The binder covers a stretch of a Veillonella YhcH/YjgK/YiaL family protein that runs from a patch of aromatic side chains, across exposed strands, to a cluster of charged residues. It is a 64-residue minibinder with two helices joined by a loop.

Target sequence: MIYQNIAIDYTQFRYPKAVERALEFLKAHDFTTFAGGRYPIEGDLMYANVDIVNTRVYEETKIEGHKDYMDVQFLVAGEEQMEILIRQTFPDVVEAYDDKDCYFYDPTESGTVKIDVRPGDYCIFYPGELHRTLIAPNEVQEIRKVVVKIHKSLLAE

Starting binder sequence: MSRKERLKARLEEVQRLAFEARKAAGSSLERYSEGDRSPKADALGEIALELMDQINEIEKEEAQ

Predicted complex (target, then binder):
């Protein structure tokens, strides 16, 4: 997991080329005017989801993970808290959506790392890194975020 | 109307159509925005990115 800000020169961090492509995409566009939805960048191998969604009280949030895709989650507007589970042994899967590469885990578990995300910040979750997102740090509110999905086959570049 | 203004107008319409197509497709994930696939919305989203790239290229040239 990586937590960083888009205004900081990321070329110094020596990210995989696919991650740099995702960050270049995030810098190249003003997402405040994007319609919510899916924007293919390279077919199914790289795409962006523009999400206009409400945060939730902690107890209503879910723990999720992905097998085949990396997340580059970028906050455009509002406030969001995230919780990351760093575990050798994973919780039970309680919901599985193979066609979306999305798996939800026992929500009664709690993570060891919490981050308060502000607009301009991005979080990178490698495949298999469990995360609880959409946590309202304060009041429940509508937020705007972009999630770039990168298929793991692009990470060897 | 300039080429850039025409492209921006097309972009706005394409994004509107993509949103409508996604809404029509619905979502099996109630509270997270990874909605169900919509081939129509996906195609329109790709076109939107192409239009944005063309607009960005024009703006880059104008800044020289």
């Amino acid at each position: 997991m990586i937590y960083q800000n888009i205004a900081i020169d990321y070329t110094q961090f020596r990210y995989p080329k696919a991650v740099e492509r995702a960050l270049e995409f995030l810098k190249a566009h003003d997402f405040t005017t994007f319609a919510g939805g899916r924007y293919p960048i390279e077919g199914d191998l790289m795409y962006a989801n523009v999400d206009i969604v409400n945060t939730r009280v902690y107890e209503e949030t879910k723990i999720e993970g992905h097998k085949d895709y990396m997340d580059v989650q970028f906050l455009v507007a509002g406030e969001e808290q995230m919780e990351i589970l760093i575990r050798q042994t994973f919780p039970d899967v309680v919901e599985a959506y193979d066609d979306k590469d999305c798996y939800f885990y026992d929500p009664t578990e709690s993570g060891t790392v919490k981050i308060d995300v502000r607009p301009g910040d991005y979080c990178i979750f490698y495949p298999g890194e469990l995360h609880r997102t959409l946590i309202a740090p304060n009041e429940v509110q509508e937020i705007r975020k972009v999630v770039v999905k990168i298929h793991k086959s692009l990470l060897a570049e | 109307m300039s080429r850039k203004e025409r492209l921006k107008a097309r972009l706005e319409e394409v994004q509107r159509l993509a949103f409508e197509a996604r809404k029509a497709a619905g979502s099996s994930l109630e509270r997270y925005s990874e909605g169900d696939r919509s081939p129509k919305a996906d195609a329109l989203g790709e076109i939107a990115l192409e239009l944005m790239d063309q607009i960005n290229e024009i703006e880059k040239e104008e800044a020289q």

All structures and effects here are computed, not measured, and rest on how a model rates the predicted interface. Each step edits the parent, the best binder so far.

## Position 49

What happens on changing leucine 49 to aspartate in helix 2? The design ranks far lower. Leu49 rests against the target's Phe25, Tyr39 and Ile41, whereas the variant cannot be placed reliably. Burying a charge among those greasy side chains is probably costly.

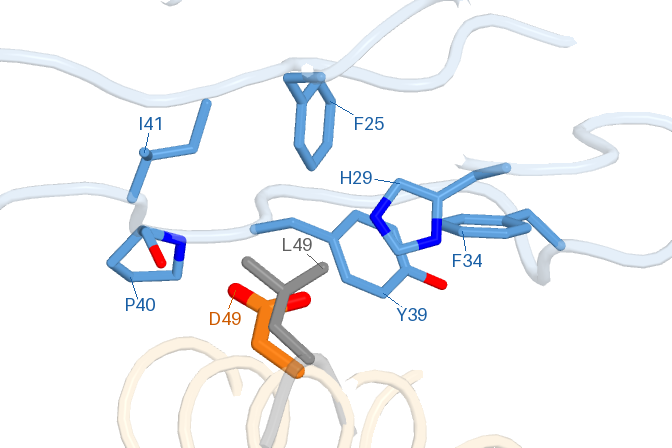
Leucine 49 to aspartate overlaid on the parent's pose, with the old side chain gray, the new one orange, and target residues including Phe25, Tyr39 and Ile41 blue. The close-ups each come from a single predicted structure, whose polar contacts are dashed; the description keeps to bonds found in a majority of the models.

## Positions 15 and 28

What about glutamine 15 to methionine in helix 1, with serine 28 to tryptophan in the loop? The ranking hardly moves, and the parent stays. Hydrogen bonds to target Tyr39 and Lys100 give way to packing on those residues and their neighbors, while binder Leu29 loses its contacts. The gains and losses may cancel.

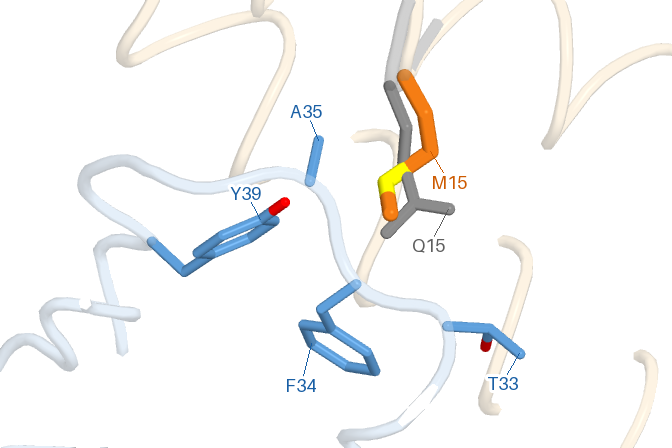
Glutamine 15 to methionine beside target Phe34, Ala35 and Tyr39.

## Position 49 again

How does leucine 49 to phenylalanine fare? It gives a poorer predicted binder. There is no dependable pose to inspect, but hydrophobicity alone seems insufficient: a rigid ring may fit the aromatic patch less easily than leucine.

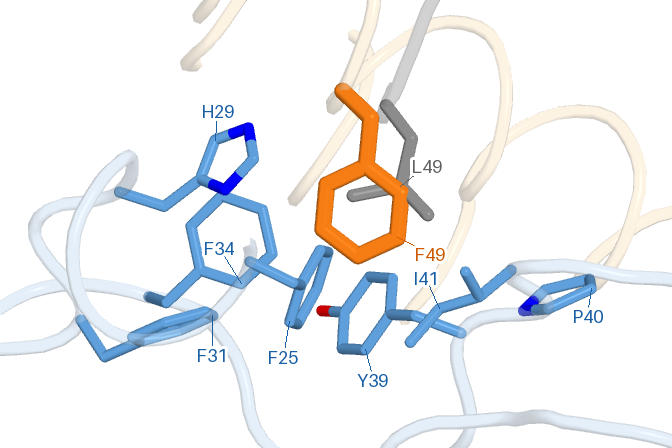
Leucine 49 to phenylalanine among target Phe25, Phe34 and Tyr39.

## Position 46

Does changing glutamate 46 to tryptophan in helix 2 matter? Predicted binding is about the same, and the edit is dropped. Both side chains lie against target Pro40, so the large ring finds no new partner.

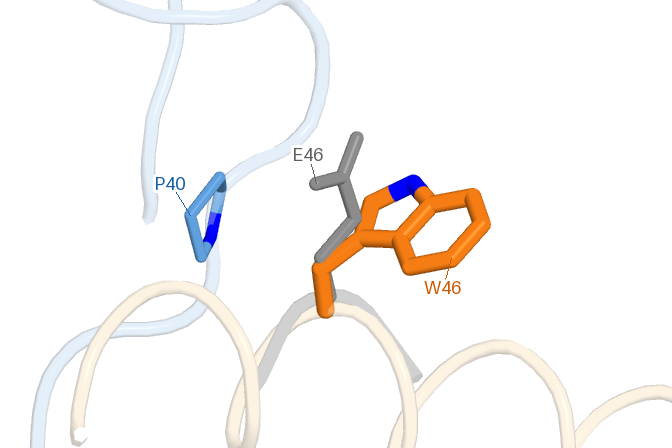
Glutamate 46 to tryptophan next to target Pro40.

## Position 48

What comes of alanine 48 to leucine, also in helix 2? The variant underperforms in silico. Alanine's methyl group meets target Tyr39, and leucine may crowd that spot, though its pose is too uncertain to tell.

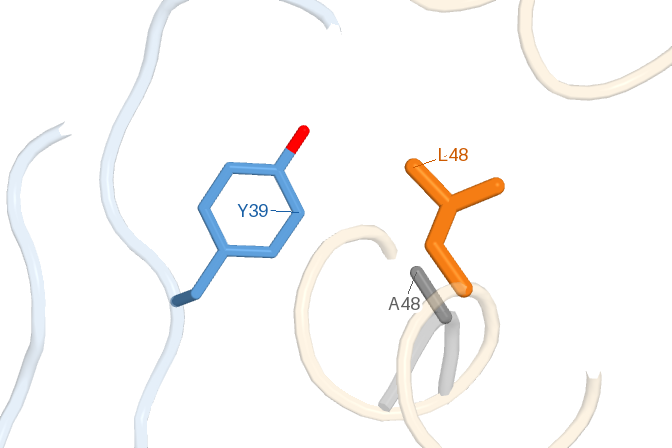
Alanine 48 to leucine beside target Tyr39.

## Position 45

And glycine 45 to leucine, a helical turn away? The modelled interface improves, making this the new parent. Glycine only grazed the target, whereas Leu45 settles against its Gly37 and Tyr39, plausibly filling a gap.

The pose also shifts. Binder Arg22 and Glu30 gain hydrogen bonds to the backbone of target Gly36 and Ile52, respectively. Meanwhile, binder Leu29 leaves target Tyr97 and Lys100, and binder Leu49 leaves Tyr39.

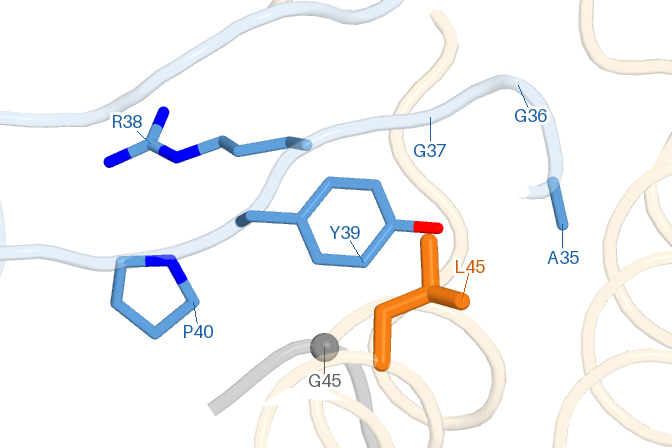
Glycine 45 to leucine with target Gly37, Arg38 and Tyr39.

## Position 22

What does arginine 22 to proline do in helix 1? It is predicted to diminish binding sharply. Arg22 hydrogen-bonds to target Gly36 and lies against Gly37, while the variant has no trustworthy pose. Proline lacks a backbone amide hydrogen and probably disrupts the helix.

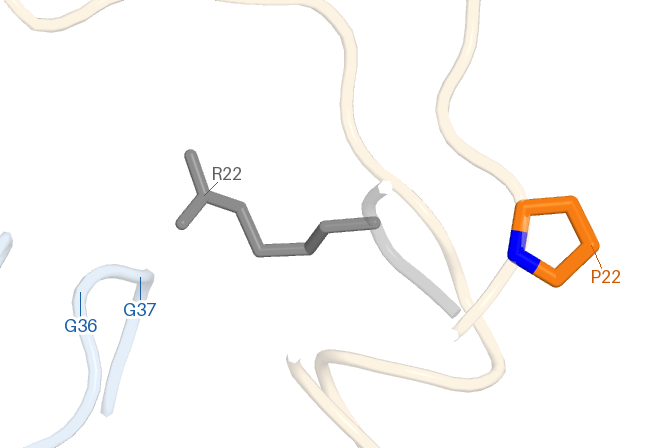
Arginine 22 to proline overlaid on the parent's pose, near target Gly36 and Gly37.

## Position 32

Where does tyrosine 32 to valine, in the loop, leave the design? It ranks far higher and becomes the parent. Valine keeps the contacts with target Gly37 and Arg38 and the backbone hydrogen bond to Asp51, and adds packing on Asn49. A compact, branched side chain may sit more snugly on these strands, even though binder Glu30 loses its backbone bond.

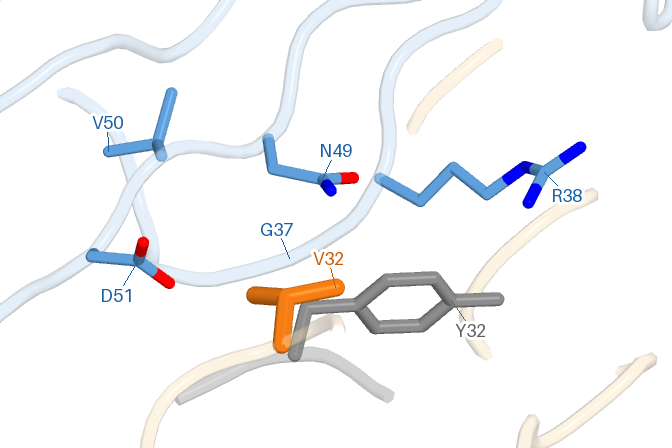
Tyrosine 32 to valine among target Arg38, Asn49 and Asp51.

## Positions 22 and 48

What if arginine 22 to lysine accompanies alanine 48 to leucine? The modelled interface deteriorates badly. Lys22 merely brushes target Gly36, losing arginine's hydrogen bond and packing. Position 48 has no consistent target contact before or after, but leucine there lowered the ranking earlier, so either edit could contribute.

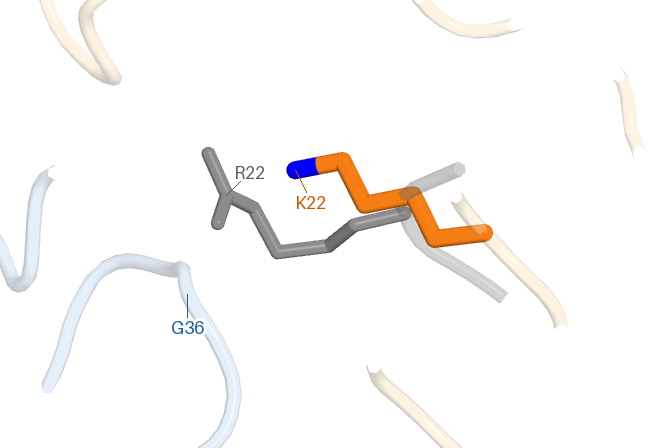
Arginine 22 to lysine near target Gly36, with the parent overlaid on the new pose.

## Positions 37 and 49

How do arginine 37 to aspartate in the loop and leucine 49 to methionine combine? They make a much poorer predicted binder. Position 37 trades a salt bridge with target Asp44 for one with Lys100, and position 49 trades target Phe34 for Pro40. Binder Arg22 also loses its hydrogen bond. The two edits' effects cannot be separated.

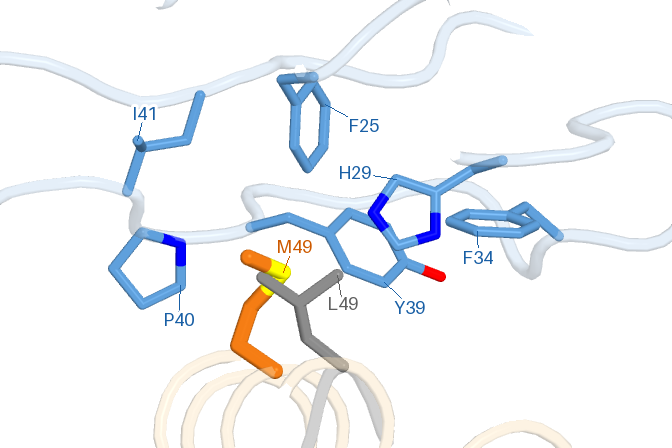
Leucine 49 to methionine among target Phe25, Phe34, Tyr39 and Pro40.

## Positions 33 and 42

What follows from serine 33 to aspartate in the loop, plus aspartate 42 to lysine in helix 2? The pair ranks far below the parent. Asp33 forms a salt bridge with target Arg38, and Lys42 with target Asp44, while binder Arg37 loses its own bridge to Asp44. The new pairings may compete with the existing arrangement.

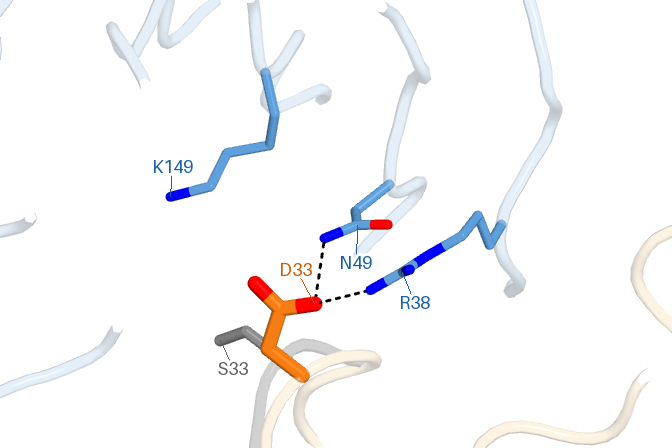
Serine 33 to aspartate with target Arg38, Asn49 and Lys149.

## Positions 22 and 31

What about arginine 22 to threonine with arginine 31 to tyrosine in the loop? This variant underperforms heavily in silico. Thr22 has no lasting contact, and Tyr31 gives up a salt bridge with target Glu64 while reaching Lys62 and Phe104. Binder Val32 loses most of its contacts too, suggesting a displaced loop.

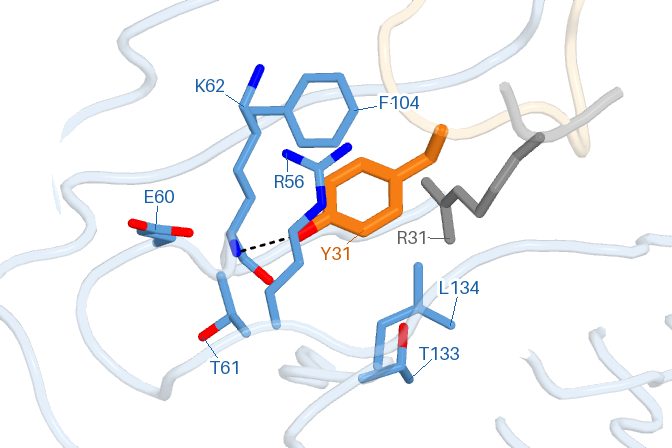
Arginine 31 to tyrosine near target Lys62, Phe104 and Leu134.

## Position 31

How does arginine 31 to glutamate fare alone? Predicted binding falls steeply. The reversed charge leaves target Asp51, Glu64 and Leu134 to pair with Arg56 and Lys62. Binder Val32 again loses target Gly37, Asn49 and Asp51, so the new salt bridges may come at the cost of the loop's seating.

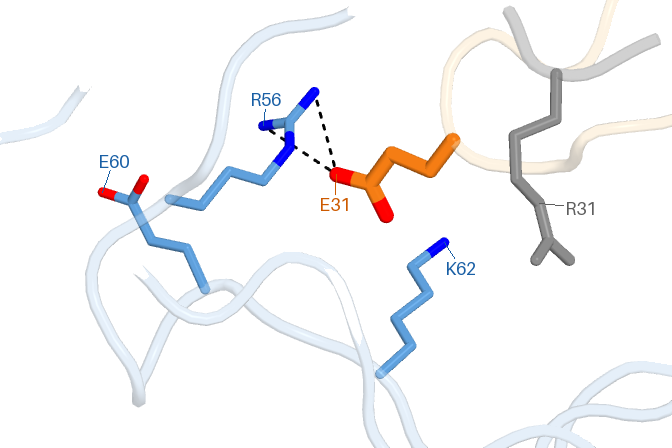
Arginine 31 to glutamate near target Arg56 and Lys62, with the parent overlaid on the new pose.

## Position 22 again

What is the effect of arginine 22 to tyrosine? It ranks level with the parent, which stays. Tyrosine still covers target Gly37 and hydrogen-bonds to the backbone of Arg38 in place of Gly36. Reaching this stretch of backbone seems to matter more than carrying a charge.

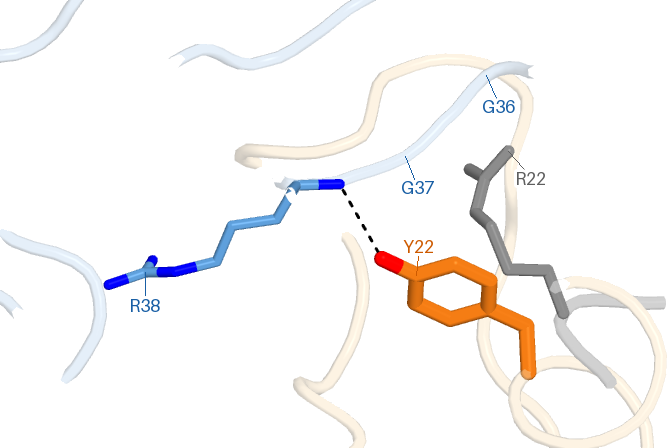
Arginine 22 to tyrosine beside target Gly36, Gly37 and Arg38.

## Position 37

Does arginine 37 to glutamine alter the picture? The modelled interface holds steady, and the edit is not kept. Glutamine loses the salt bridge to target Asp44 but also removes a positive charge from beside target Arg38, perhaps an even trade.

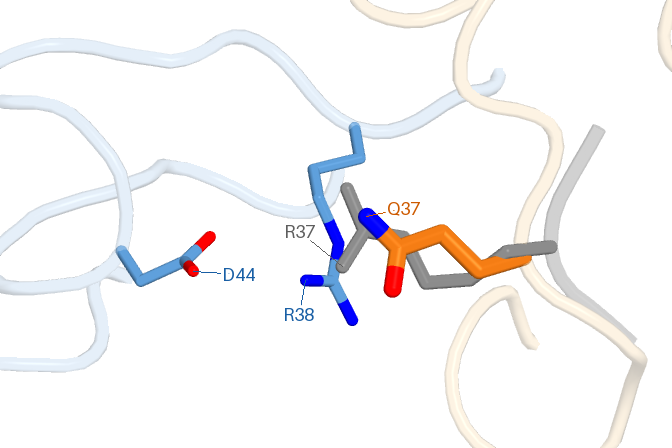
Arginine 37 to glutamine with target Arg38 and Asp44.

## Position 30

What does glutamate 30 to aspartate do in the loop? The ranking is essentially unchanged, so the parent remains. Both acids only skim the surface around target Val53, leaving little for shortening to disturb.

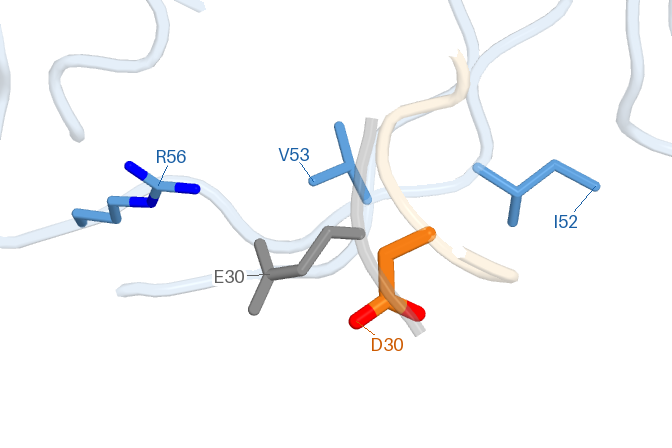
Glutamate 30 to aspartate near target Ile52, Val53 and Arg56.

## Positions 33 and 52

What happens with serine 33 to glutamate and, in helix 2, methionine 52 to histidine? Together they are predicted to boost binding, and both are kept. Where serine made little contact, Glu33 reaches target Lys149 for a salt bridge, despite lying near the like-charged Glu64. His52 retains target Phe34 and adds Thr33, while binder Gln15 gains a hydrogen bond to the backbone of target Ala35. Either edit, or both, could explain the gain.

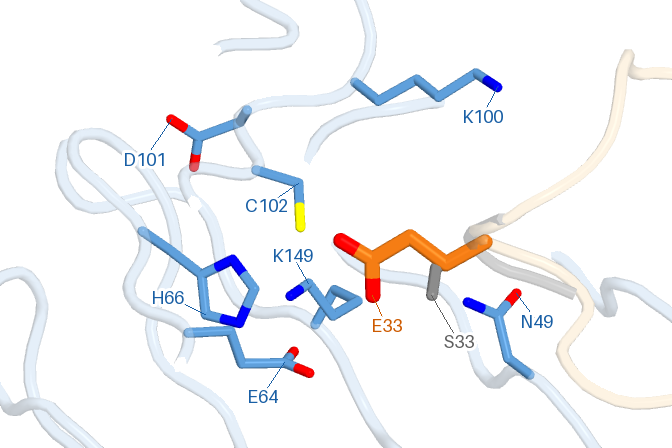
Serine 33 to glutamate with target Glu64, His66 and Lys149.

## What the predictions favor

The best design ranks far above the start. It carries glycine 45 to leucine, tyrosine 32 to valine, serine 33 to glutamate and methionine 52 to histidine.

Its sequence: MSRKERLKARLEEVQRLAFEARKAAGSSLERVEEGDRSPKADALLEIALELHDQINEIEKEEAQ

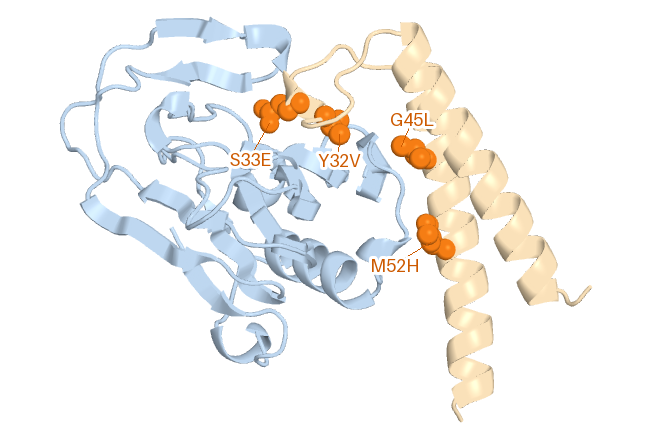
The whole final complex, with the target pale blue, the binder pale orange, and side chains that differ from the start as orange spheres.

On the binder's helix 2, the predictions favor leucine at 45 against target Gly37 and Tyr39, leucine at 49 against target Phe25 and Phe34, and alanine over leucine at 48. On helix 1, position 22 appears to need a side chain that can both cover target Gly37 and hydrogen-bond to nearby backbone, as arginine and tyrosine do.

In the binder's loop, they favor compact Val32 on the target's strands and Arg31 paired with target Glu64. Binder Glu33 and His52, facing target Lys149 and Phe34, are supported only as a pair. Positions 30, 37 and 46 tolerate the single edits tried.

The predictions argue against aspartate or phenylalanine at 49, proline at 22, and new salt bridges that displace the loop's existing contacts.